# Mutating a nanobody against a Pedobacter HPt domain-containing protein

The target is an HPt domain-containing protein from Pedobacter.

Target sequence: MPQPNSYTAPEYEYIDLSYIETLSNGDLAFEKEIVEIFIDQILEDLHLLNTNFNEGNFNQLKQSAHYMLPSISILGLENKLKTELEALDTLDAPYKILKKHVHTITMVCQKARKEAISLVHTL

Starting nanobody: QLQLVESGGGLVQAGGSMRLSCAASRNHVLEEGGWHRQAPGKQRELVAKIYQEAKWQADSVKGRFTISRDNTKNTVYLQMNSLKVEDTAVYYCAASILVTTSVYWGQGTQVTVSS

Predicted structure:
């Protein structure tokens, strides 16, 4: 639950706190725990995504992209990654396009993870 | 189409315990879940939420209610202990599939705590 204050929190380039602030109902300890889950989970998600892509395991690539969706959504990354995630879910794009999408997902999620780590230090 | 089915409600004496269940129909996985309640003449209020291992309970029920989930059964639970007459309400399960912005609601289950 957001409250007015005299200090404006830093804006993040990648993560969006709207959903998590609603979910946490103003409880900062709950919010911190959720963000810590994201920090750990997204790292494993990215490892799996990239491994499956690099090994040509495209059915597993689709599965790993699907498994990332809760992490993507909890910090609002779906607005930045919708096209990429849909392409991996359907596998309806040429190899070069899928490669670009995996790169974009990885870059966005890595930057989001850095922002999430910074956020945890303020909570 | 996702459907949430609540069960476990009913009549219980003050001081007693009750467990509510919320199961997703079909093959949906509940990544987050919550329980709300609405007492007669009052607005619906959030009681508890869960996201993976992270849990939250409203101050009015903290220490008495515990939310949990079982991924193997795709079910979210609300364990209610030390029940009070003021806990009497219709309890609603809510959950979202995190890819969508849609919140799904169950039909509600009546909990009545008698003195």

Every structure here is predicted, and every verdict on binding comes from scoring those models, not from measurement.

## p.Lys49Met and p.Ala54Lys

Introducing p.Lys49Met and p.Ala54Lys gives a large predicted loss against the starting design, which remains the template for further mutation. In the binder's CDR2, Lys49 lies against target Leu23 and Phe30, and Ala54 against target Phe30 and Glu33. A lysine near Glu33 looks attractive by charge, but it may not fit where alanine does. The mutant cannot be placed reliably on the target, so this is conjecture.

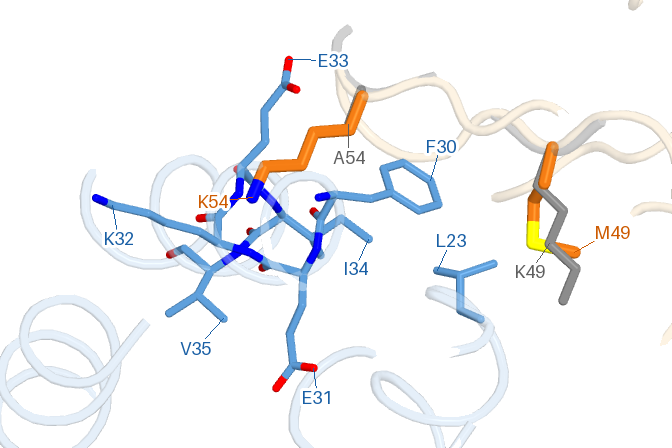
Mutations p.Lys49Met and p.Ala54Lys are overlaid on the template pose, with old side chains gray, new ones orange, and target residues, including Leu23, Phe30 and Glu33, blue. The close-ups each come from a single predicted structure, whose polar contacts are dashed; some don't hold up in repeat predictions, and the text doesn't count them.

## p.Lys49Arg, p.Tyr51Phe and p.Trp56Pro

With p.Lys49Arg, p.Tyr51Phe and p.Trp56Pro, the modelled interaction gets much weaker. The template's Tyr51 sits among target Leu23, Ile34, Ile37 and Ile74, while its Trp56 rests on target Asp27 and Phe30. Phenylalanine lacks the tyrosine hydroxyl, arginine enlarges the charged group at 49, and proline restricts the backbone. Any of these could matter, but no dependable binding mode emerges to distinguish them.

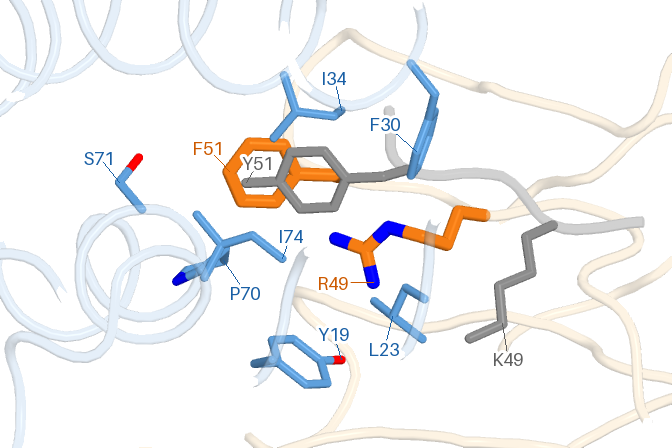
Mutations p.Tyr51Phe and p.Lys49Arg appear with target Leu23, Phe30, Ile34 and Ile74.

## p.Glu32Asp and p.Trp56Ile

The mutant carrying p.Glu32Asp and p.Trp56Ile is expected to be a far weaker binder. Glu32, in the binder's CDR1, only grazes target Tyr19 and Leu23, and aspartate shortens its reach. Isoleucine replaces the broad ring beside target Asp27 and Phe30 with a branched group that cannot hydrogen-bond. The new contacts are too uncertain to interpret.

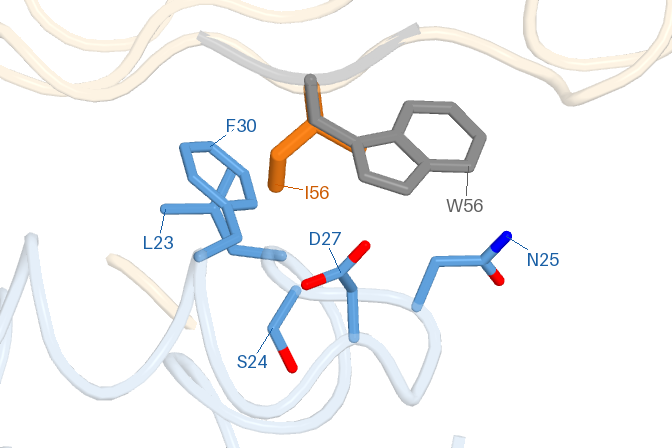
Mutation p.Trp56Ile is overlaid on the template pose near target Asp27 and Phe30.

## p.Glu53His, p.Trp56Val and p.Ser96Ala

Combining p.Glu53His, p.Trp56Val and p.Ser96Ala yields a design far inferior by the score. The template's Glu53 makes only marginal contact with target Glu33 and Ile37, but its CDR3 residue Ser96 hydrogen-bonds to target Tyr19. Alanine cannot keep that bond, and valine at 56 offers target Asp27 no polar partner. Both are plausible costs, although the mutant's position is unresolved.

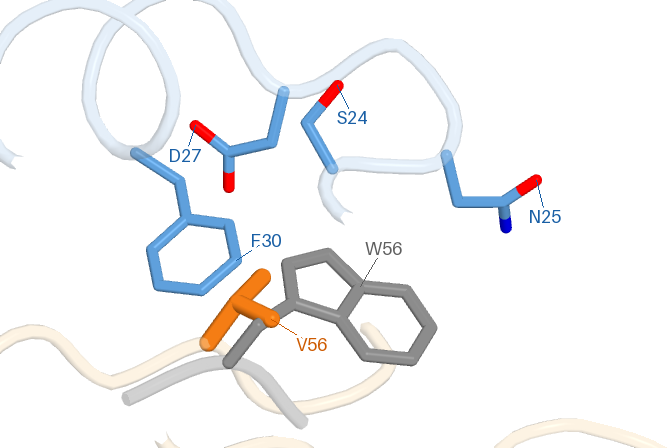
Mutation p.Trp56Val is shown beside target Ser24, Asn25, Asp27 and Phe30.

## p.Glu32Lys, p.Glu53Arg and p.Ala54His

Together, p.Glu32Lys, p.Glu53Arg and p.Ala54His bring a large predicted loss. Two binder charges are reversed, and a ring replaces the methyl group facing target Phe30 and Glu33. Crowding at 54 would fit both this result and the earlier lysine, but neither mutant gives a trustworthy complex in which to check it.

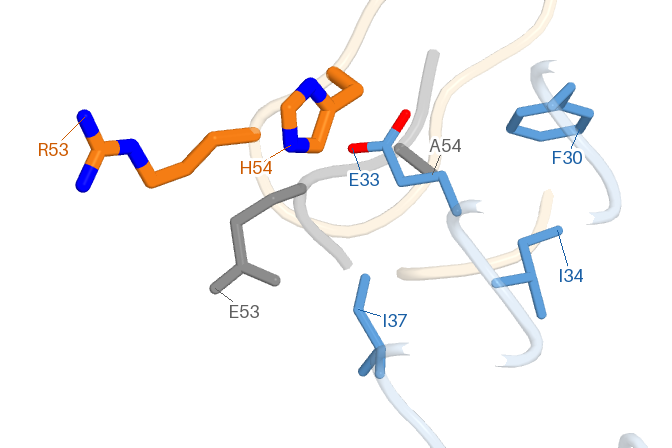
Mutations p.Ala54His and p.Glu53Arg are drawn with target Phe30, Glu33 and Ile37.

## p.Val29Leu, p.Glu31Leu and p.Ser96Ile

After p.Val29Leu, p.Glu31Leu and p.Ser96Ile, the modelled interaction gets weaker, so the starting design is still the template. There, binder Val29 has no consistent partner and Glu31 touches target Pro70. Isoleucine at 96 removes the hydroxyl that bonds to target Tyr19. The mutant does not settle convincingly on the target, leaving the effect of either leucine unknown.

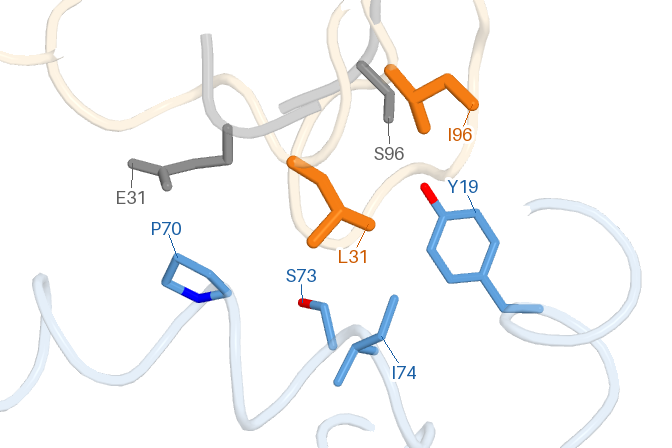
Mutations p.Glu31Leu and p.Ser96Ile appear with target Tyr19, Pro70, Ser73 and Ile74.

## p.Glu31Leu, p.Trp56Ser and p.Leu98Val

The combination of p.Glu31Leu, p.Trp56Ser and p.Leu98Val produces a large predicted gain and becomes the template. Binder Leu31 keeps the contact with target Pro70 and also reaches Tyr19, Ser73 and Ile74, a largely nonpolar patch that plausibly suits leucine better than glutamate. Ser56 still touches target Phe30 and now hydrogen-bonds to Asp27.

Binder Val98 meets target Leu69 and Pro70, giving up the leucine's contact with Tyr19 and backbone hydrogen bond to Ser73. Elsewhere, binder Lys49 gains a hydrogen bond to the target's Leu23 backbone, and binder Thr101 meets target Tyr19. No single mutation can take the credit. Notice that p.Glu31Leu also occurs in the preceding mutant: a poor combination need not condemn each member.

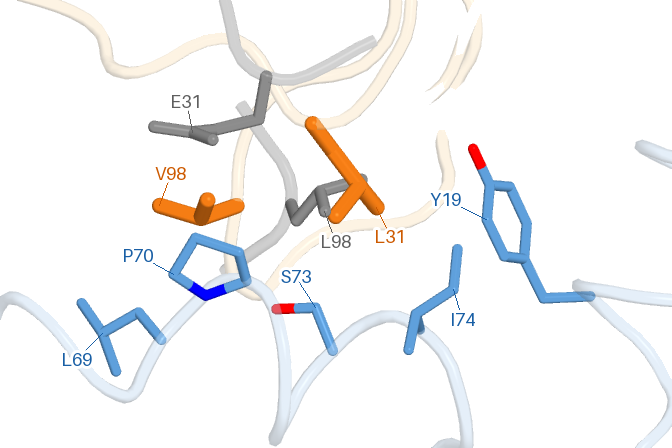
Mutations p.Leu98Val and p.Glu31Leu are shown with target Tyr19, Leu69, Pro70 and Ile74.

## p.Val29Arg, p.Lys49His and p.Ser56Arg

Adding p.Val29Arg, p.Lys49His and p.Ser56Arg leaves the modelled interaction about the same, and the template stands. Binder Arg29 now touches target Pro70 and hydrogen-bonds to the His66 backbone. Arg56 forms a salt bridge with target Asp27 and bonds to the backbones of Leu23 and Ser24. However, binder His49 loses the lysine's hydrogen bond, and Leu31 loses target Ile74. These losses, with the cost of stripping water from arginines, may cancel the additions.

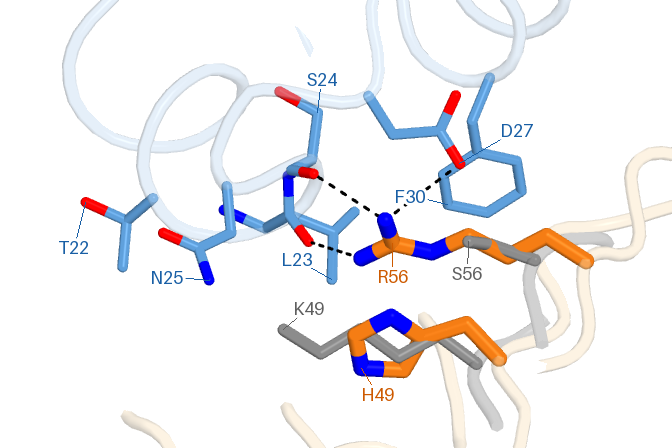
Mutations p.Ser56Arg and p.Lys49His appear beside target Leu23, Ser24, Asp27 and Phe30.

## p.Tyr51Val and p.Thr101Gln

With p.Tyr51Val and p.Thr101Gln, the nanobody is expected to be a much weaker binder. Val51 retains target Ile34 and Ile74 and adds Leu23 and Phe30, but both it and binder Glu53 lose target Ile37. New hydrogen bonds, from binder Gln101 to target Ser73 and binder Gln52 to target Ser71, do not compensate. Valine may fill this hydrophobic surface less well than tyrosine.

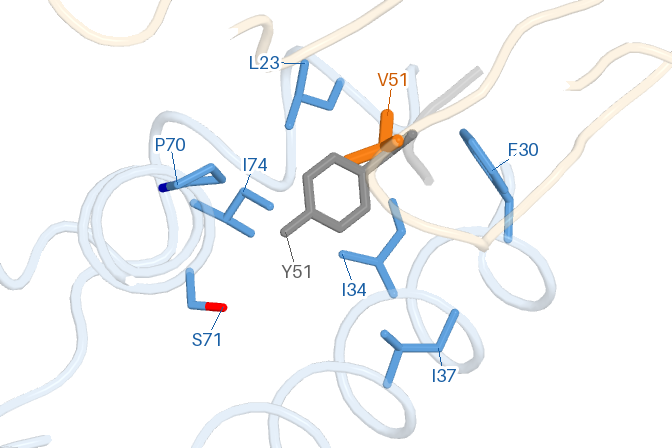
Mutation p.Tyr51Val is drawn among target Phe30, Ile34, Ile37 and Ile74.

## p.Glu32Leu and p.Ser96Ile

The pair p.Glu32Leu and p.Ser96Ile is far inferior by the score. Binder Leu32 keeps target Leu23 and adds Phe30, while Ile96 exchanges the hydrogen bond to target Tyr19 for contact with Leu23. Binder Leu31 and Val99 also lose target Ser73 and Leu69, respectively. Extra hydrophobic contact seems a poor substitute for the serine's bond, consistent with the earlier mutants at 96.

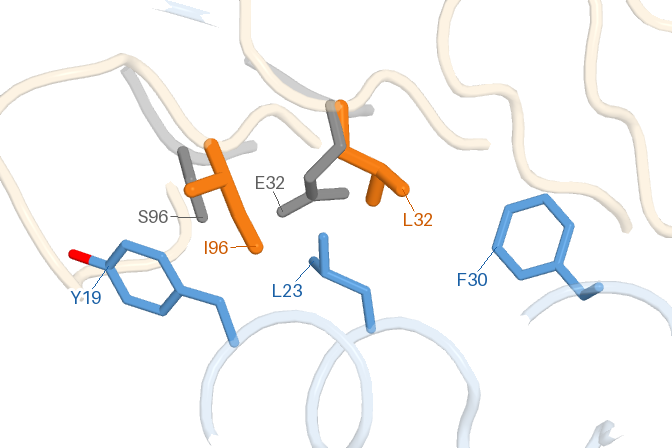
Mutations p.Glu32Leu and p.Ser96Ile are shown with target Tyr19, Leu23 and Phe30.

## p.Lys49Tyr and p.Ser56His

Making p.Lys49Tyr and p.Ser56His causes a large predicted loss. The template's Lys49 and Ser56 both touch target Phe30, while hydrogen-bonding to the Leu23 backbone and to Asp27, respectively. Two rigid rings might crowd that shared surface, but the prediction offers no credible arrangement to inspect.

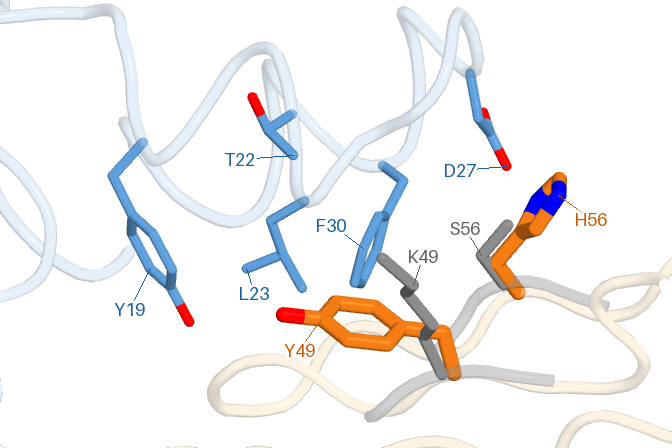
Mutations p.Lys49Tyr and p.Ser56His are overlaid on the template pose near target Leu23, Asp27 and Phe30.

## p.Gln52Arg and p.Ile97Asp

With p.Gln52Arg and p.Ile97Asp, the modelled interaction gets stronger, and both enter the template. Where binder Gln52 touches only target Ile37, the longer arginine also reaches Gln41 and hydrogen-bonds to Ser71. The backbone of binder Val98 gains a bond to target Ser73, although binder Tyr51 and Val99 lose target Ile37 and Leu69, respectively. Arginine's reach is the visible explanation. Position 97 has no persistent contact before or after, yet could contribute through the shape of CDR3.

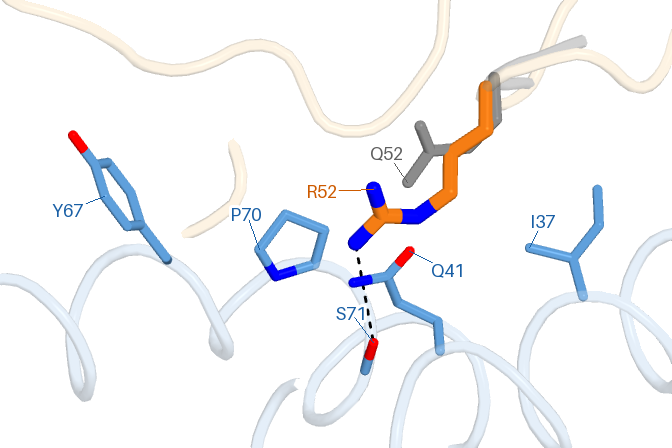
Mutation p.Gln52Arg appears with target Ile37, Gln41 and Ser71.

## p.Tyr51Asn, p.Ser56Gly and p.Ser96Arg

A nanobody bearing p.Tyr51Asn, p.Ser56Gly and p.Ser96Arg is expected to bind far more weakly. It gives up the ring against target Ile34 and Ile74, along with the hydroxyls that bond to target Asp27 and Tyr19. With three interactions disturbed and the complex poorly defined, their costs cannot be separated.

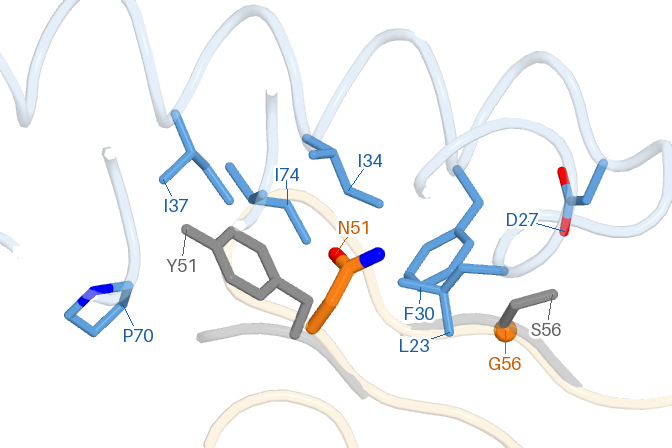
Mutations p.Tyr51Asn and p.Ser56Gly are overlaid on the template pose beside target Asp27, Phe30, Ile34 and Ile74.

## p.Ile50Leu and p.Val98Tyr

The mutant with p.Ile50Leu and p.Val98Tyr is markedly inferior by the score. Binder position 50 only brushes target Phe30 in either form. Tyr98 keeps target Leu69 and the backbone bond to Ser73, but loses Pro70. The ring may be too bulky here, though so modest a change in contacts does not fully explain so large a drop.

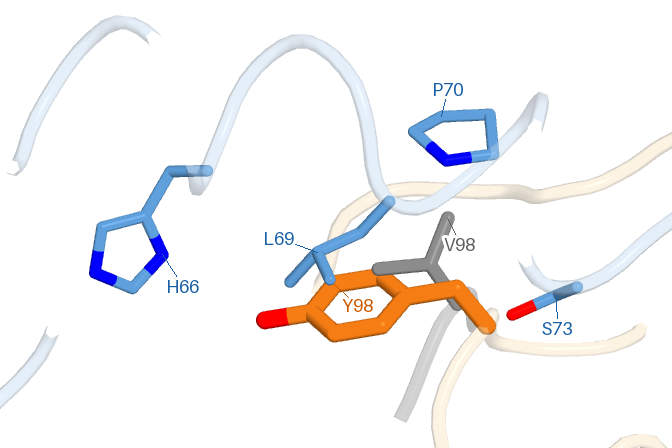
Mutation p.Val98Tyr is drawn with target His66, Leu69, Pro70 and Ser73.

## p.Tyr51Asn and p.Arg52Gly

Pairing p.Tyr51Asn with p.Arg52Gly leads to a large predicted loss. Small, polar asparagine is an unlikely match for target Ile34 and Ile74, and glycine has no side chain to reach target Ile37, Gln41 or Ser71. This reasoning rests on the template's contacts, since the mutant's placement is uncertain.

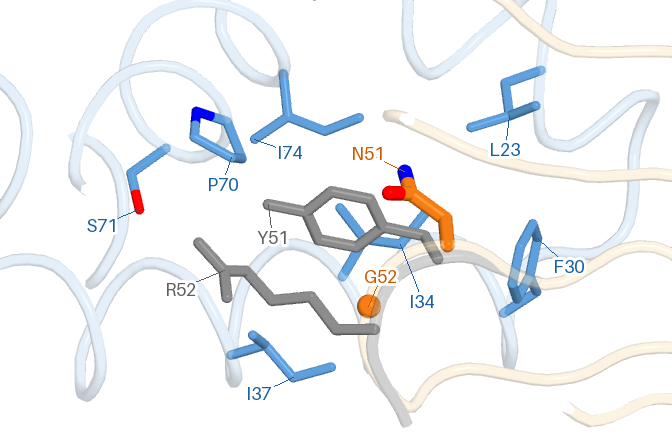
Mutations p.Tyr51Asn and p.Arg52Gly are overlaid on the template pose near target Ile34, Ile37, Ser71 and Ile74.

## p.Gln57Tyr and p.Thr101Lys

The design with p.Gln57Tyr and p.Thr101Lys is superior by the score and becomes the template. Binder Lys101 keeps the threonine's contact with target Tyr19, adding a hydrogen bond to the Ser73 backbone and a salt bridge with Glu78. Lysine seems well suited, with a nonpolar stem for the ring and a charged tip for the oxygens.

Binder Tyr51 also gains target Phe30 and Ile37, and Val98 gains target Ile74, while Leu31 withdraws from target Tyr19, Ser73 and Ile74. Neither residue at 57 holds a lasting contact, but an indirect contribution remains possible.

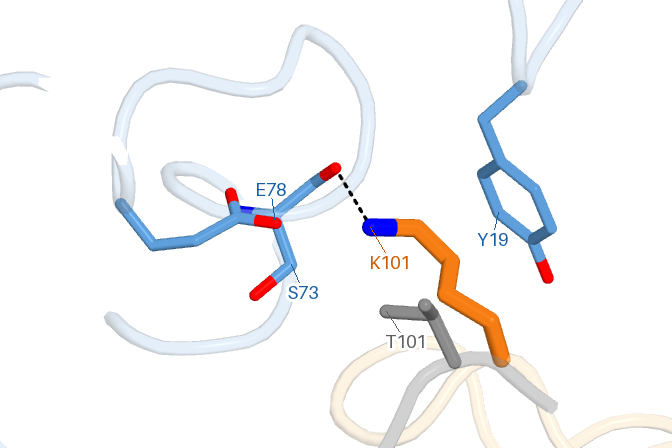
Mutation p.Thr101Lys is shown with target Tyr19, Ser73 and Glu78.

## p.Lys49Met and p.Asp97Leu

Introducing p.Lys49Met and p.Asp97Leu makes essentially no predicted difference, and neither is kept. Binder Met49 still lies against target Leu23 and Phe30, without the hydrogen bond, suggesting that lysine's nonpolar length does much of the work. Leu97 loses the aspartate's faint touch on target Tyr19. Binder Leu31 recovers its wider contacts as Tyr51 and Val98 surrender their recent ones. Methionine's tolerance here casts suspicion on p.Ala54Lys in the first mutant, although the backgrounds differ.

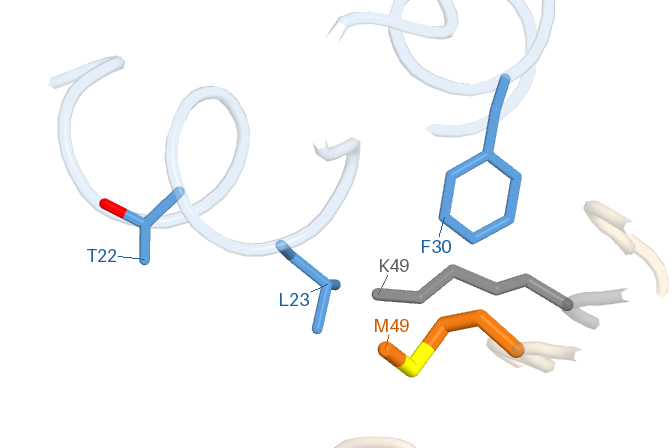
Mutation p.Lys49Met appears beside target Thr22, Leu23 and Phe30.

## p.Val99Leu and p.Lys101Phe

With p.Val99Leu and p.Lys101Phe, the modelled interaction gets much weaker, and the template is retained. Binder Val99 sits against target Leu69 and Pro70, whereas leucine only skims Leu69. Phe101 touches target Tyr19, Ser73 and Glu78, but loses both the hydrogen bond and the salt bridge. Leaving Glu78 beside a nonpolar ring probably costs something, as may the looser fit at 99.

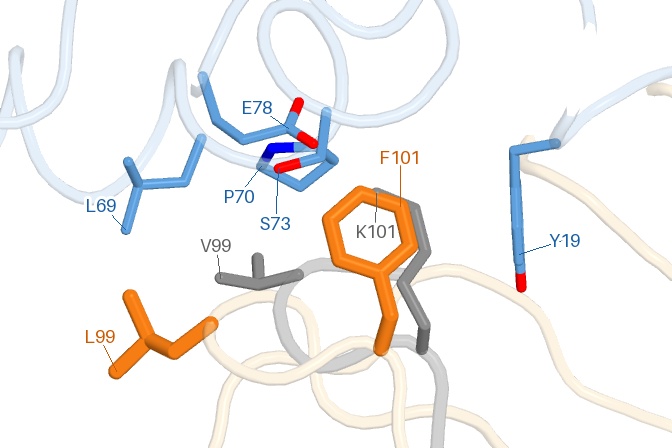
Mutations p.Lys101Phe and p.Val99Leu are drawn with target Tyr19, Leu69, Ser73 and Glu78.

## The resulting design and what the target favors

The best design overall carries p.Glu31Leu, p.Gln52Arg, p.Trp56Ser, p.Gln57Tyr, p.Ile97Asp, p.Leu98Val and p.Thr101Lys. Its interface is confidently modelled, and it is expected to be a much stronger binder than the starting nanobody.

Final sequence: QLQLVESGGGLVQAGGSMRLSCAASRNHVLLEGGWHRQAPGKQRELVAKIYREAKSYADSVKGRFTISRDNTKNTVYLQMNSLKVEDTAVYYCAASDVVTKSVYWGQGTQVTVSS

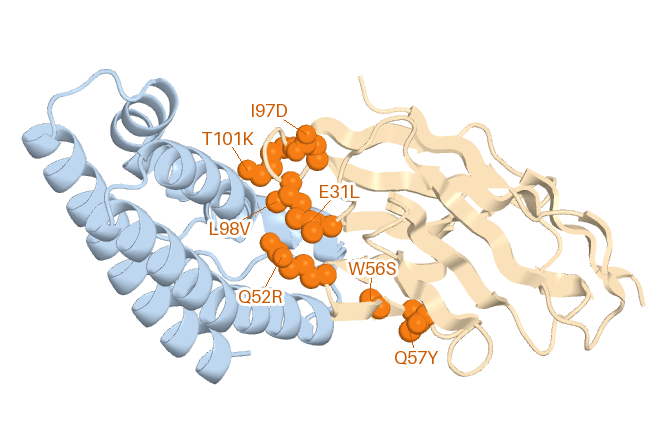
The whole final complex shows the target in pale blue and the binder in pale orange, with side chains that differ from the start as orange spheres.

The predictions favor hydrophobic contact bordered by well-placed polar groups, though each preference is inferred from combined mutations. In CDR2, they favor Tyr51 against target Phe30, Ile34, Ile37 and Ile74, a long Arg52 reaching target Gln41, and a small Ala54. Position 49 should cover target Leu23 and Phe30, and position 56 does best with a partner for target Asp27, such as serine or arginine.

Around target Pro70, the models favor aliphatic side chains: binder Leu31, Val98 and Val99. They also favor Ser96 hydrogen-bonded to target Tyr19, and Lys101 paired with target Glu78. They argue against replacing binder Glu32, Tyr51 or Ser96, enlarging Ala54, putting proline or a branched hydrophobic residue at 56, and placing aromatic rings at 98 or 101.